Researcher: The target is the energy transducer TonB from Alteromonas.
Target sequence: MKNLVCKGLVAACTVSCLTSMVSYAQSDKVVLQTDVIETLLVPESAEALSWERIEPEVLTMPRGIERAGARGCAIFSITIDENGEVDDITTETVVPSFGLRRHAKEYVSSWKWRAKSNGGIEETVLLRLDFCIGGATKEEVRQICLYQATLPCSNKRS
Starting binder, a minibinder: GEEELQKIYDSLSPKKQKIFQAALQFFLALKYGQPVPQEVENYLEGLSDEDQDTAMNMIDEFDKIV

Co-folded model of the target and the binder:
Amino acid sequence: MKNLVCKGLVAACTVSCLTSMVSYAQSDKVVLQTDVIETLLVPESAEALSWERIEPEVLTMPRGIERAGARGCAIFSITIDENGEVDDITTETVVPSFGLRRHAKEYVSSWKWRAKSNGGIEETVLLRLDFCIGGATKEEVRQICLYQATLPCSNKRS
Amino acid sequence: GEEELQKIYDSLSPKKQKIFQAALQFFLALKYGQPVPQEVENYLEGLSDEDQDTAMNMIDEFDKIV
């Protein structure tokens, strides 16, 4: 039987065809590293920000994004309220939207902040996140992610 | 496994069956280190936010079954 029948009436014979087609391909399991990089856009540095992120202290790939194999970037406008909670979150850009849009927004929305000695007043922040997958080592994926972070994060098709 | 996935698929509306197939192709390609077909990526990216969320929820279920 040609598994090509899945192309014609995909709904009719579907799961067996799909699993067979992928299984005939290279079956060696590949374990790729993940990384997440934050870039402050406004203010341009952590020193100018009146708040310090305390949850999470270290950015890690959210499970939902990792399961979707999603890689890309997002830019959020967030408001840190007087209690150090994220409020008024707006997604300015997300590329690609599949695998990233919902989970990246949920991730940022869960962050907790602590006021610095010069803080405690509501502050709006523009930040960029880069979600990266690749490489066999953490060093390799970090380099992939650092390079990605230098590229424009936009929905503009080129 | 496969029998469980087929039962879920058969219970879906025609629209969600199409989403299910794209989500399953996407999931299996990633699990086995294969390129995701461009048609599948384009289809998923073109879905509404709600339908993308549906596909993501399906992928979460595939991870538990497969």
């Amino acid at each position: 039987m040609k598994n090509l029948v899945c192309k014609g009436l995909v709904a009719a014979c579907t799961v067996s065809c799909l699993t067979s087609m992928v299984s005939y391909a290279q079956s060696d399991k590949v374990v790729l590293q993940t990384d997440v990089i934050e870039t402050l856009l406004v203010p341009e540095s952590a020193e100018a920000l009146s708040w310090e992120r305390i949850e999470p202290e270290v950015l890690t790939m959210p499970r939902g994004i990792e399961r979707a194999g999603a890689r890309g970037c997002a830019i959020f406008s967030i408001t840190i309220d007087e209690n150090g909670e994220v409020d008024d979150i707006t997604t300015e850009t997300v590329v690609p939207s599949f695998g990233l849009r919902r989970h990246a927004k949920e991730y940022v929305s869960s962050w907790k902040w602590r006021a610095k000695s010069n803080g405690g007043i509501e502050e709006t922040v523009l930040l960029r996140l880069d979600f990266c997958i690749g490489g066999a080592t953490k060093e390799e994926v970090r380099q992939i992610c650092l390079y990605q972070a230098t590229l424009p994060c936009s929905n503009k098709r080129s | 496994g496969e029998e469980e996935l087929q039962k879920i698929y058969d219970s879906l509306s025609p629209k969600k069956q199409k989403i299910f197939q794209a989500a399953l192709q996407f999931f299996l390609a990633l699990k086995y280190g294969q390129p995701v077909p461009q048609e599948v990526e384009n289809y998923l990216e073109g879905l509404s936010d709600e339908d993308q969320d549906t596909a993501m929820n399906m992928i979460d279920e595939f991870d538990k079954i497969v």
Nothing here has been tested at the bench: the structures and the binding outcomes alike are computed predictions.
I'm worried that changing the binder's Phe26 to His, on helix 2, might wreck binding. Should I be?

Modeller: No, it is predicted to improve binding, so this variant becomes the current lead. Phe26 sits against the target's Ala68 and Phe98. His26 keeps the contact with Phe98 but no longer rests on Ala68. The contacts alone don't explain the gain. One inference is that His is still aromatic, so it can face Phe98, while being more polar than Phe at the rim of the patch.

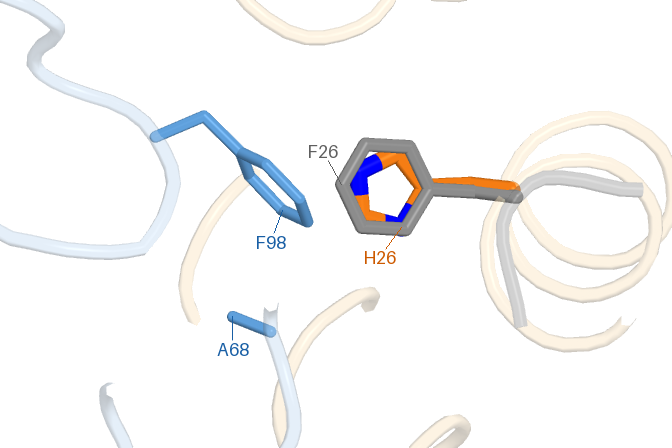
Phe26 to His beside the target's Ala68 and Phe98, with the old side chain in gray, the new one in orange and the target in blue. Throughout, dashed lines are the polar contacts of just the one model drawn; a bond that most other predictions lack is treated as absent in the text.

Researcher: Helix 4 of the binder also reaches that patch. What's the binding outcome of Met56 to Leu?

Modeller: A predicted improvement, and the change is carried forward: the current lead now has both His26 and Leu56. Met56 touches the target's Ala68, Phe98 and Gly99; Leu56 holds on to Phe98 and Gly99 and lets go of Ala68. Both side chains are hydrophobic, which suits this greasy surface, but the contacts don't show why Leu should be the better of the two.

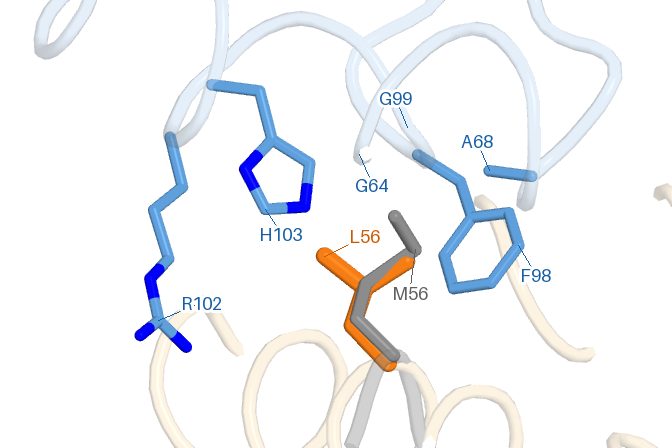
Met56 to Leu, with the target's Gly64, Ala68, Phe98, Gly99, Arg102 and His103.

Researcher: One position earlier on helix 4 is Ala55, a very small side chain. Does Ala55 to Trp do anything to binding at all?

Modeller: Yes, it is predicted to weaken it greatly, so the current lead keeps Ala55. Ala55 rests on the target's Phe98. Trp55 touches both Phe98 and Ala68, yet the neighbours suffer: the binder's Glu45 loses its hydrogen bond to the backbone of Ser97, and the backbone of Asp49 loses its hydrogen bond to Arg101. The likely reason is size, with the large ring system disturbing a close fit.

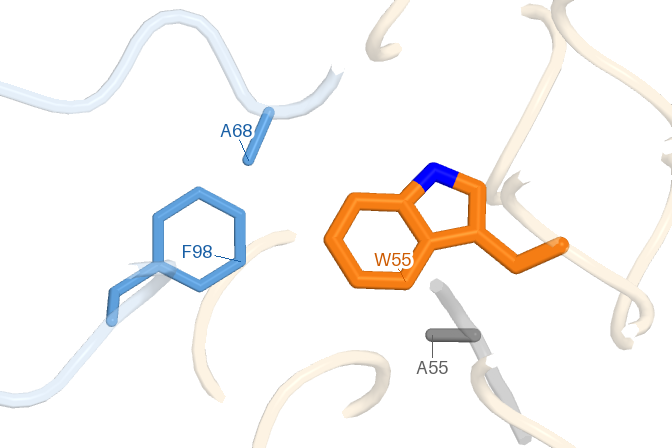
Ala55 to Trp, with the target's Ala68 and Phe98.

Researcher: Further along helix 4 is Asp63. I'm worried that Asp63 to Thr might wreck binding. Should I be?

Modeller: Yes, binding is predicted to worsen sharply, and the change is dropped. In the current lead, Asp63 lies against the target's Arg67. Thr63 has no lasting contact with the target, and the whole binder settles in a shifted pose. Glu45 picks up a salt bridge with Arg101 there, but this doesn't rescue the prediction. An inference that fits is charge: Asp is negative and suits a positive Arg, whereas Thr is neutral.

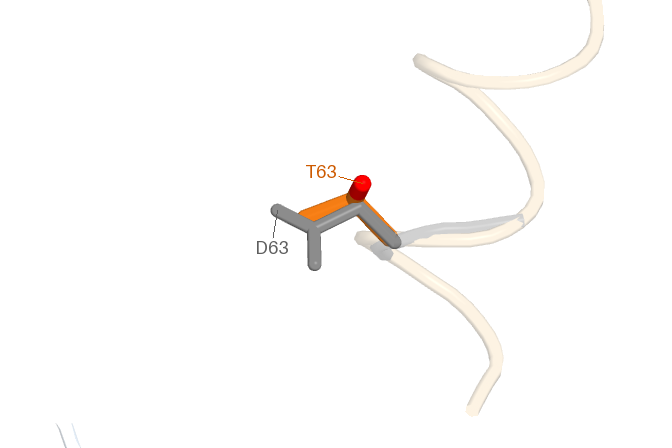
Asp63 to Thr, with the old binder laid onto the new pose; no target residue is close enough to be drawn.

Researcher: What's the binding outcome of Leu44 to Phe, on the binder's helix 3?

Modeller: A predicted reduction, so Leu44 stays. Both Leu44 and Phe44 sit on the target's Phe98, so the direct contact survives. The differences lie nearby: the binder's Gln52 loses its hydrogen bond to the backbone of Phe98, and Leu24 loses its contact with Leu18, while Leu30 gains one with Gly69. Phe is bulkier than Leu, and that extra size may be what unsettles the surroundings.

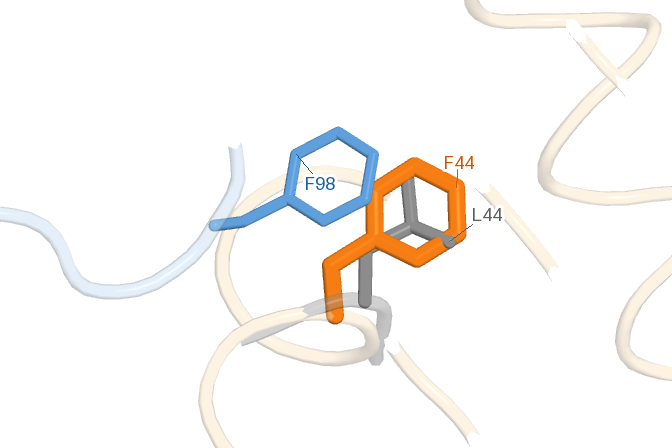
Leu44 to Phe, with the target's Phe98.

Researcher: Leu28 is on helix 2, at another part of the interface. Does Leu28 to Phe do anything to binding at all?

Modeller: Not really; it is predicted to be neutral, and the current lead is unchanged. Leu28 touches the target's Thr19 and Val22. Phe28 keeps Val22 and gives up Thr19. Both side chains are hydrophobic, which probably matters more against Val22 than their difference in shape.

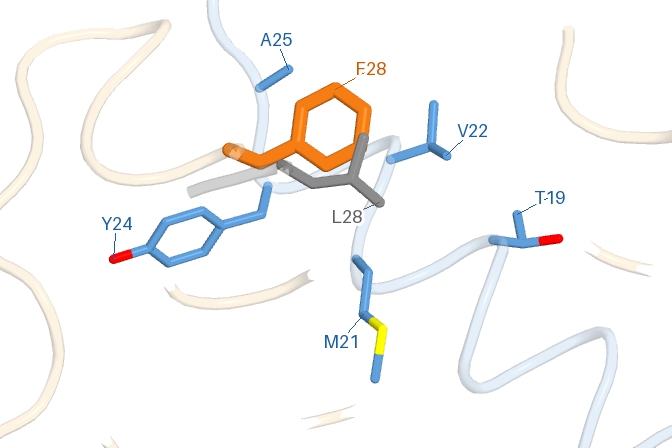
Leu28 to Phe, with the target's Thr19, Met21, Val22, Tyr24 and Ala25.

Researcher: Back on helix 3, I'm worried that Glu45 to Gln might wreck binding. Should I be?

Modeller: It is a fair worry: binding is predicted to get worse, though not drastically, and Glu45 is kept. Glu45 lies against the target's Pro96 and Ser97, and its side chain hydrogen-bonds to the backbone of Ser97 and Phe98. Gln45 keeps the bond to Phe98 and the contact with Pro96, but loses Ser97 altogether. Gln is about the same size as Glu, so the missing negative charge is the likelier cause.

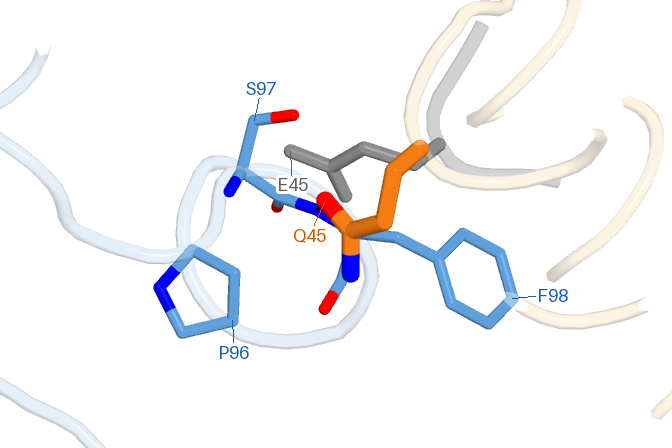
Glu45 to Gln, with the target's Pro96, Ser97 and Phe98.

Researcher: Near the start of helix 1 is Glu2. What's the binding outcome of Glu2 to Lys?

Modeller: No meaningful shift is predicted, so Glu2 remains. Its side chain hydrogen-bonds to the target's Ser16, to both side chain and backbone. Lys2 gives that up and lies along Val15 and Leu18 instead. Even a reversed charge is tolerated, which suggests that charge matters little at this spot.

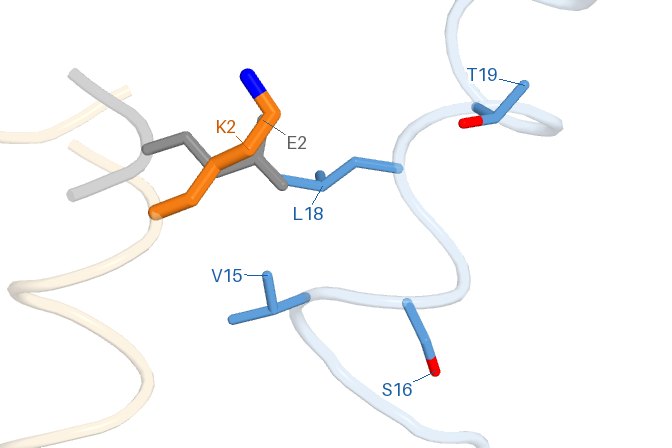
Glu2 to Lys, with the target's Val15, Ser16, Leu18 and Thr19.

Researcher: Does Gln21 to Glu, on helix 2, do anything to binding at all?

Modeller: Hardly; the prediction is neutral, and Gln21 stays in the current lead. The Gln21 side chain hydrogen-bonds to the backbone of the target's Cys13 and touches Leu18. Glu21 loses the hydrogen bond and keeps Leu18. Elsewhere, the binder's Glu2 gains a hydrogen bond to Thr19, which may offset some of the loss.

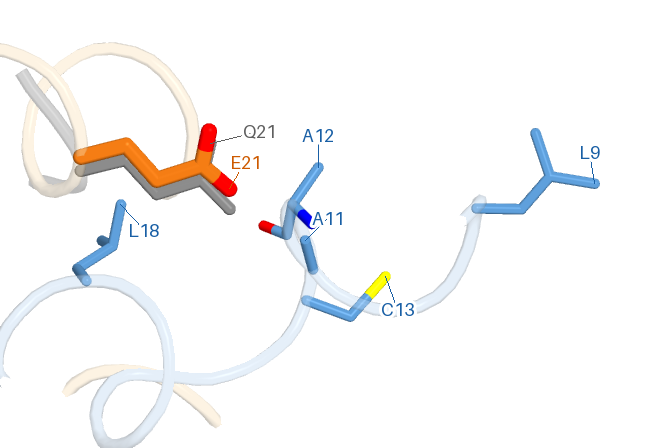
Gln21 to Glu, with the target's Leu9, Ala11, Ala12, Cys13 and Leu18.

Researcher: On helix 3, I'm worried that Glu39 to Leu might wreck binding. Should I be?

Modeller: No, it is predicted to leave binding alone, and Glu39 is retained. Glu39 only grazes the target's Gly8, and Leu39 does the same. With so little contact either way, swapping a charged side chain for a hydrophobic one has little to act on.

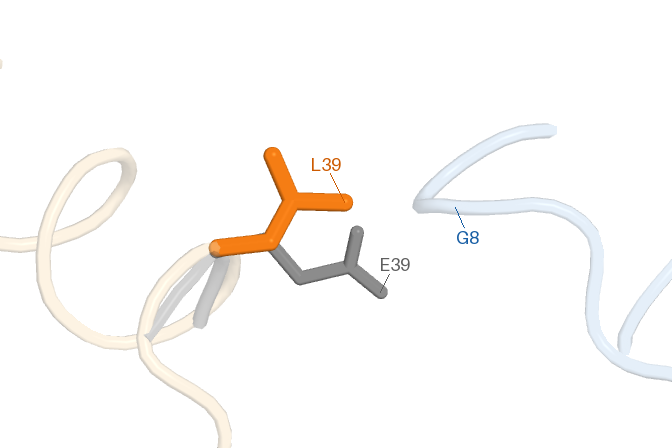
Glu39 to Leu, with the target's Gly8.

Researcher: What's the binding outcome of trimming that same residue, Glu39 to Ala?

Modeller: No real change is predicted, and the current lead stands. Ala39 is too short to keep even the slight touch on Gly8. That fits the Leu variant: the position appears to lie at the margin of the interface, where the side chain counts for little.

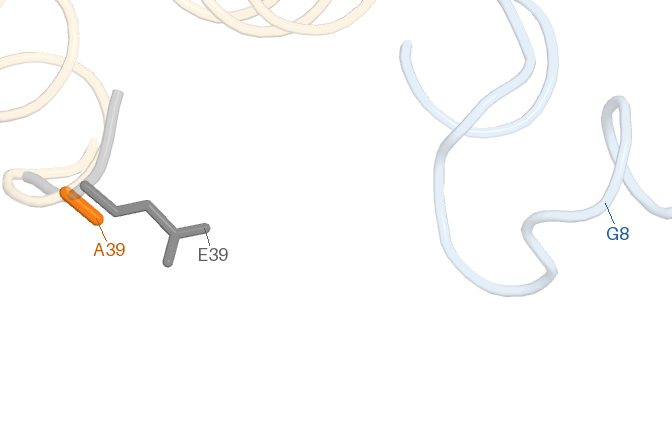
Glu39 to Ala, with the target's Gly8.

Researcher: Does Asp53 to Ala, on helix 4, do anything to binding at all?

Modeller: Yes, a large weakening is predicted, so Asp53 is kept. Asp53 forms a salt bridge with the target's Arg101 and also touches Arg102. Ala53 still touches Arg102 but can't form the salt bridge. The binder's Asp49 loses contacts with Arg101 too, and Asp63 comes away from Arg67. The plain inference is that this Arg-rich surface needs the negative charge.

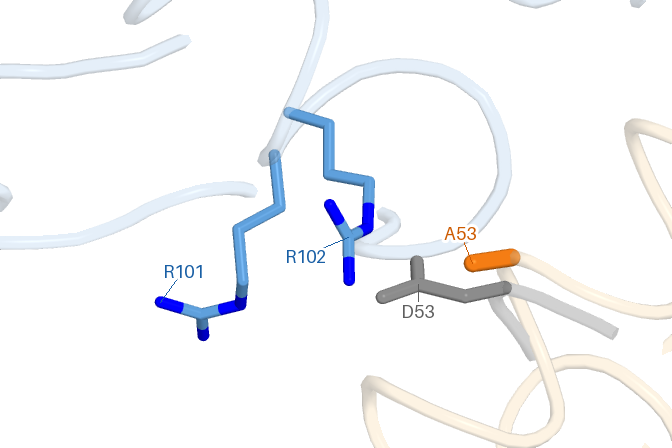
Asp53 to Ala, with the target's Arg101 and Arg102.

Researcher: Gln34 is in the loop after helix 2. I'm worried that Gln34 to Glu might wreck binding. Should I be?

Modeller: No, binding is predicted to hold steady, and Gln34 stays. It makes only slight contact with the target's Ala25 and Ser27, and Glu34 makes none that lasts. Glu2, far off on helix 1, gains a hydrogen bond to Thr19. There was little contact here to lose, which probably explains the flat result.

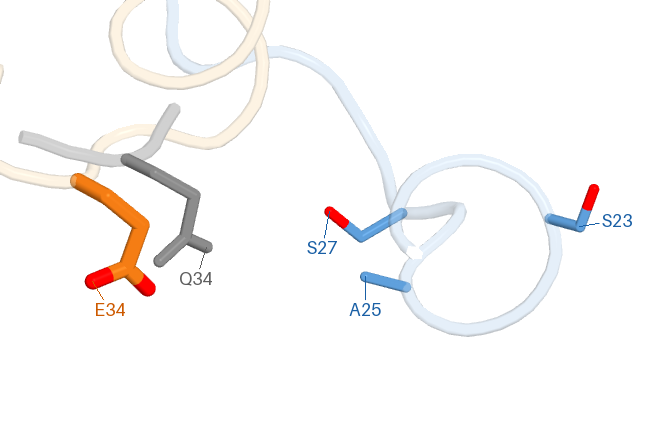
Gln34 to Glu, with the target's Ser23, Ala25 and Ser27.

Researcher: What's the binding outcome of Glu2 to Ser?

Modeller: Nothing meaningful is predicted to change, and Glu2 is retained. Ser2 is shorter and has no lasting contact with the target, so the hydrogen bonds to Ser16 disappear. Since binding is predicted to hold without them, they seem to contribute little.

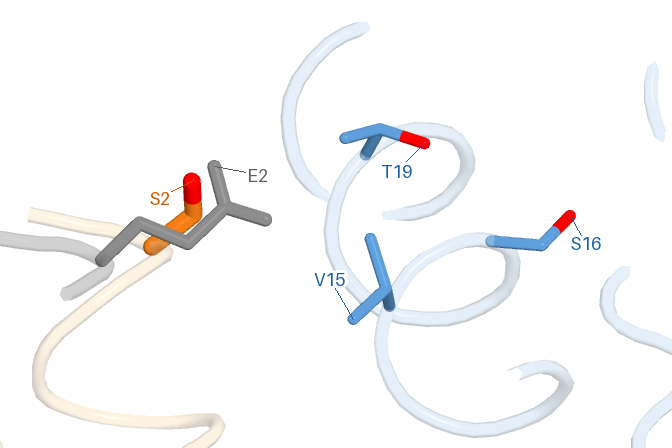
Glu2 to Ser, with the target's Val15, Ser16 and Thr19.

Researcher: Does Glu2 to Tyr, a large aromatic at the same position, do anything to binding at all?

Modeller: Not noticeably; it is predicted to be neutral, and the current lead keeps Glu2. Tyr2 swaps the Ser16 contacts for one with Leu18, and the binder's pose shifts. Positive, small or aromatic, each replacement at this position comes out level with Glu, so it looks permissive.

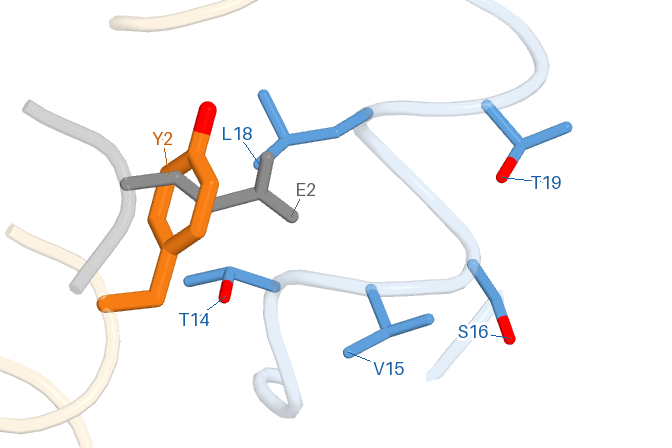
Glu2 to Tyr, with the target's Thr14, Val15, Ser16, Leu18 and Thr19.

Researcher: Near the end of helix 2, I'm worried that Lys31 to Tyr might wreck binding. Should I be?

Modeller: No, the prediction shows no real effect, and Lys31 stays. Lys31 just brushes the target's Lys29. Tyr31 rests on Lys29 more fully, and its backbone hydrogen-bonds to the backbone of Val30. Glu2 also gains a hydrogen bond to Thr19. The contacts don't explain why these additions bring no predicted gain.

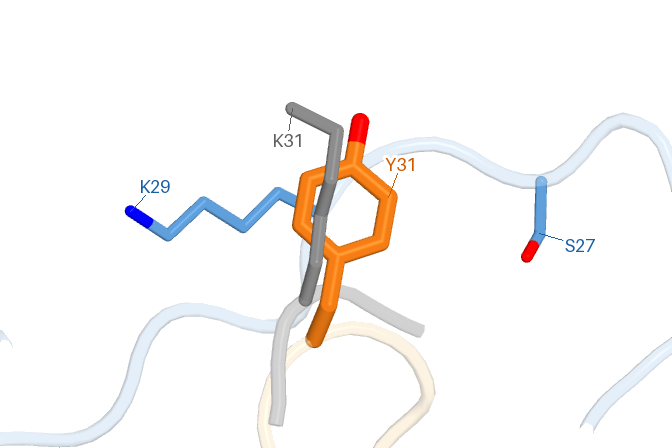
Lys31 to Tyr, with the target's Ser27 and Lys29.

Researcher: What's the binding outcome of Ala55 to Lys, back on helix 4?

Modeller: A large predicted reduction, so Ala55 stays. The model can't place this variant reliably on the target, so its contacts can't be compared with Ala55's hold on Phe98. Lys is much larger than Ala and charged, and either could be a poor match for Phe98. As Trp also fares badly here, size is the simplest shared explanation.

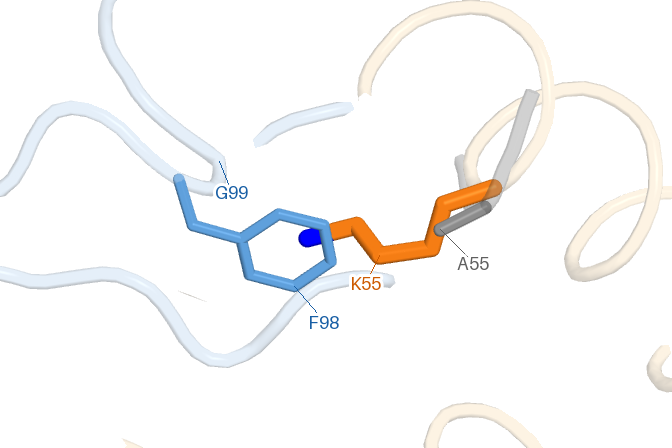
Ala55 to Lys, with the variant laid onto the earlier design's pose, and the target's Phe98 and Gly99.

Researcher: So which design comes out best overall?

Modeller: The one carrying Phe26 to His and Met56 to Leu, predicted to bind far better than the start.
Final binder: GEEELQKIYDSLSPKKQKIFQAALQHFLALKYGQPVPQEVENYLEGLSDEDQDTALNMIDEFDKIV

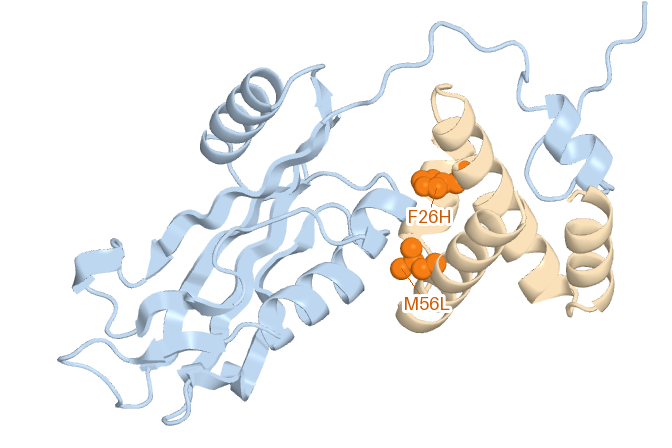
The whole final complex, with the target in pale blue, the binder in pale orange and the side chains that differ from the start as orange spheres.

Researcher: What does this target want from a binder?

Modeller: The predictions favor two things: a snug cover over Phe98 and negative charge facing the arginines. Around Phe98, they favor His over Phe at 26, Leu over Met at 56 and Leu over Phe at 44. Position 55 should stay small, since both Trp and Lys are predicted to cost a lot. In the final model, the His26 side chain also hydrogen-bonds to the backbone of Ala68.

For the arginines, keep Asp53 facing Arg101 and Asp63 near Arg67; losing either acid is predicted to be costly. Asp49 and Asp60 form salt bridges with Arg101 and Arg67 in the final model, so they are worth keeping too, though no variant tests them. Glu45 is favored over Gln beside Ser97.

Other positions leave room. Position 28 accepts Leu or Phe against Val22, and 21 accepts Gln or Glu. Positions 2, 31, 34 and 39 tolerate every change tried, so they are poor places to look for large gains. Above all, avoid bulk at 55 and the loss of acids facing the arginines.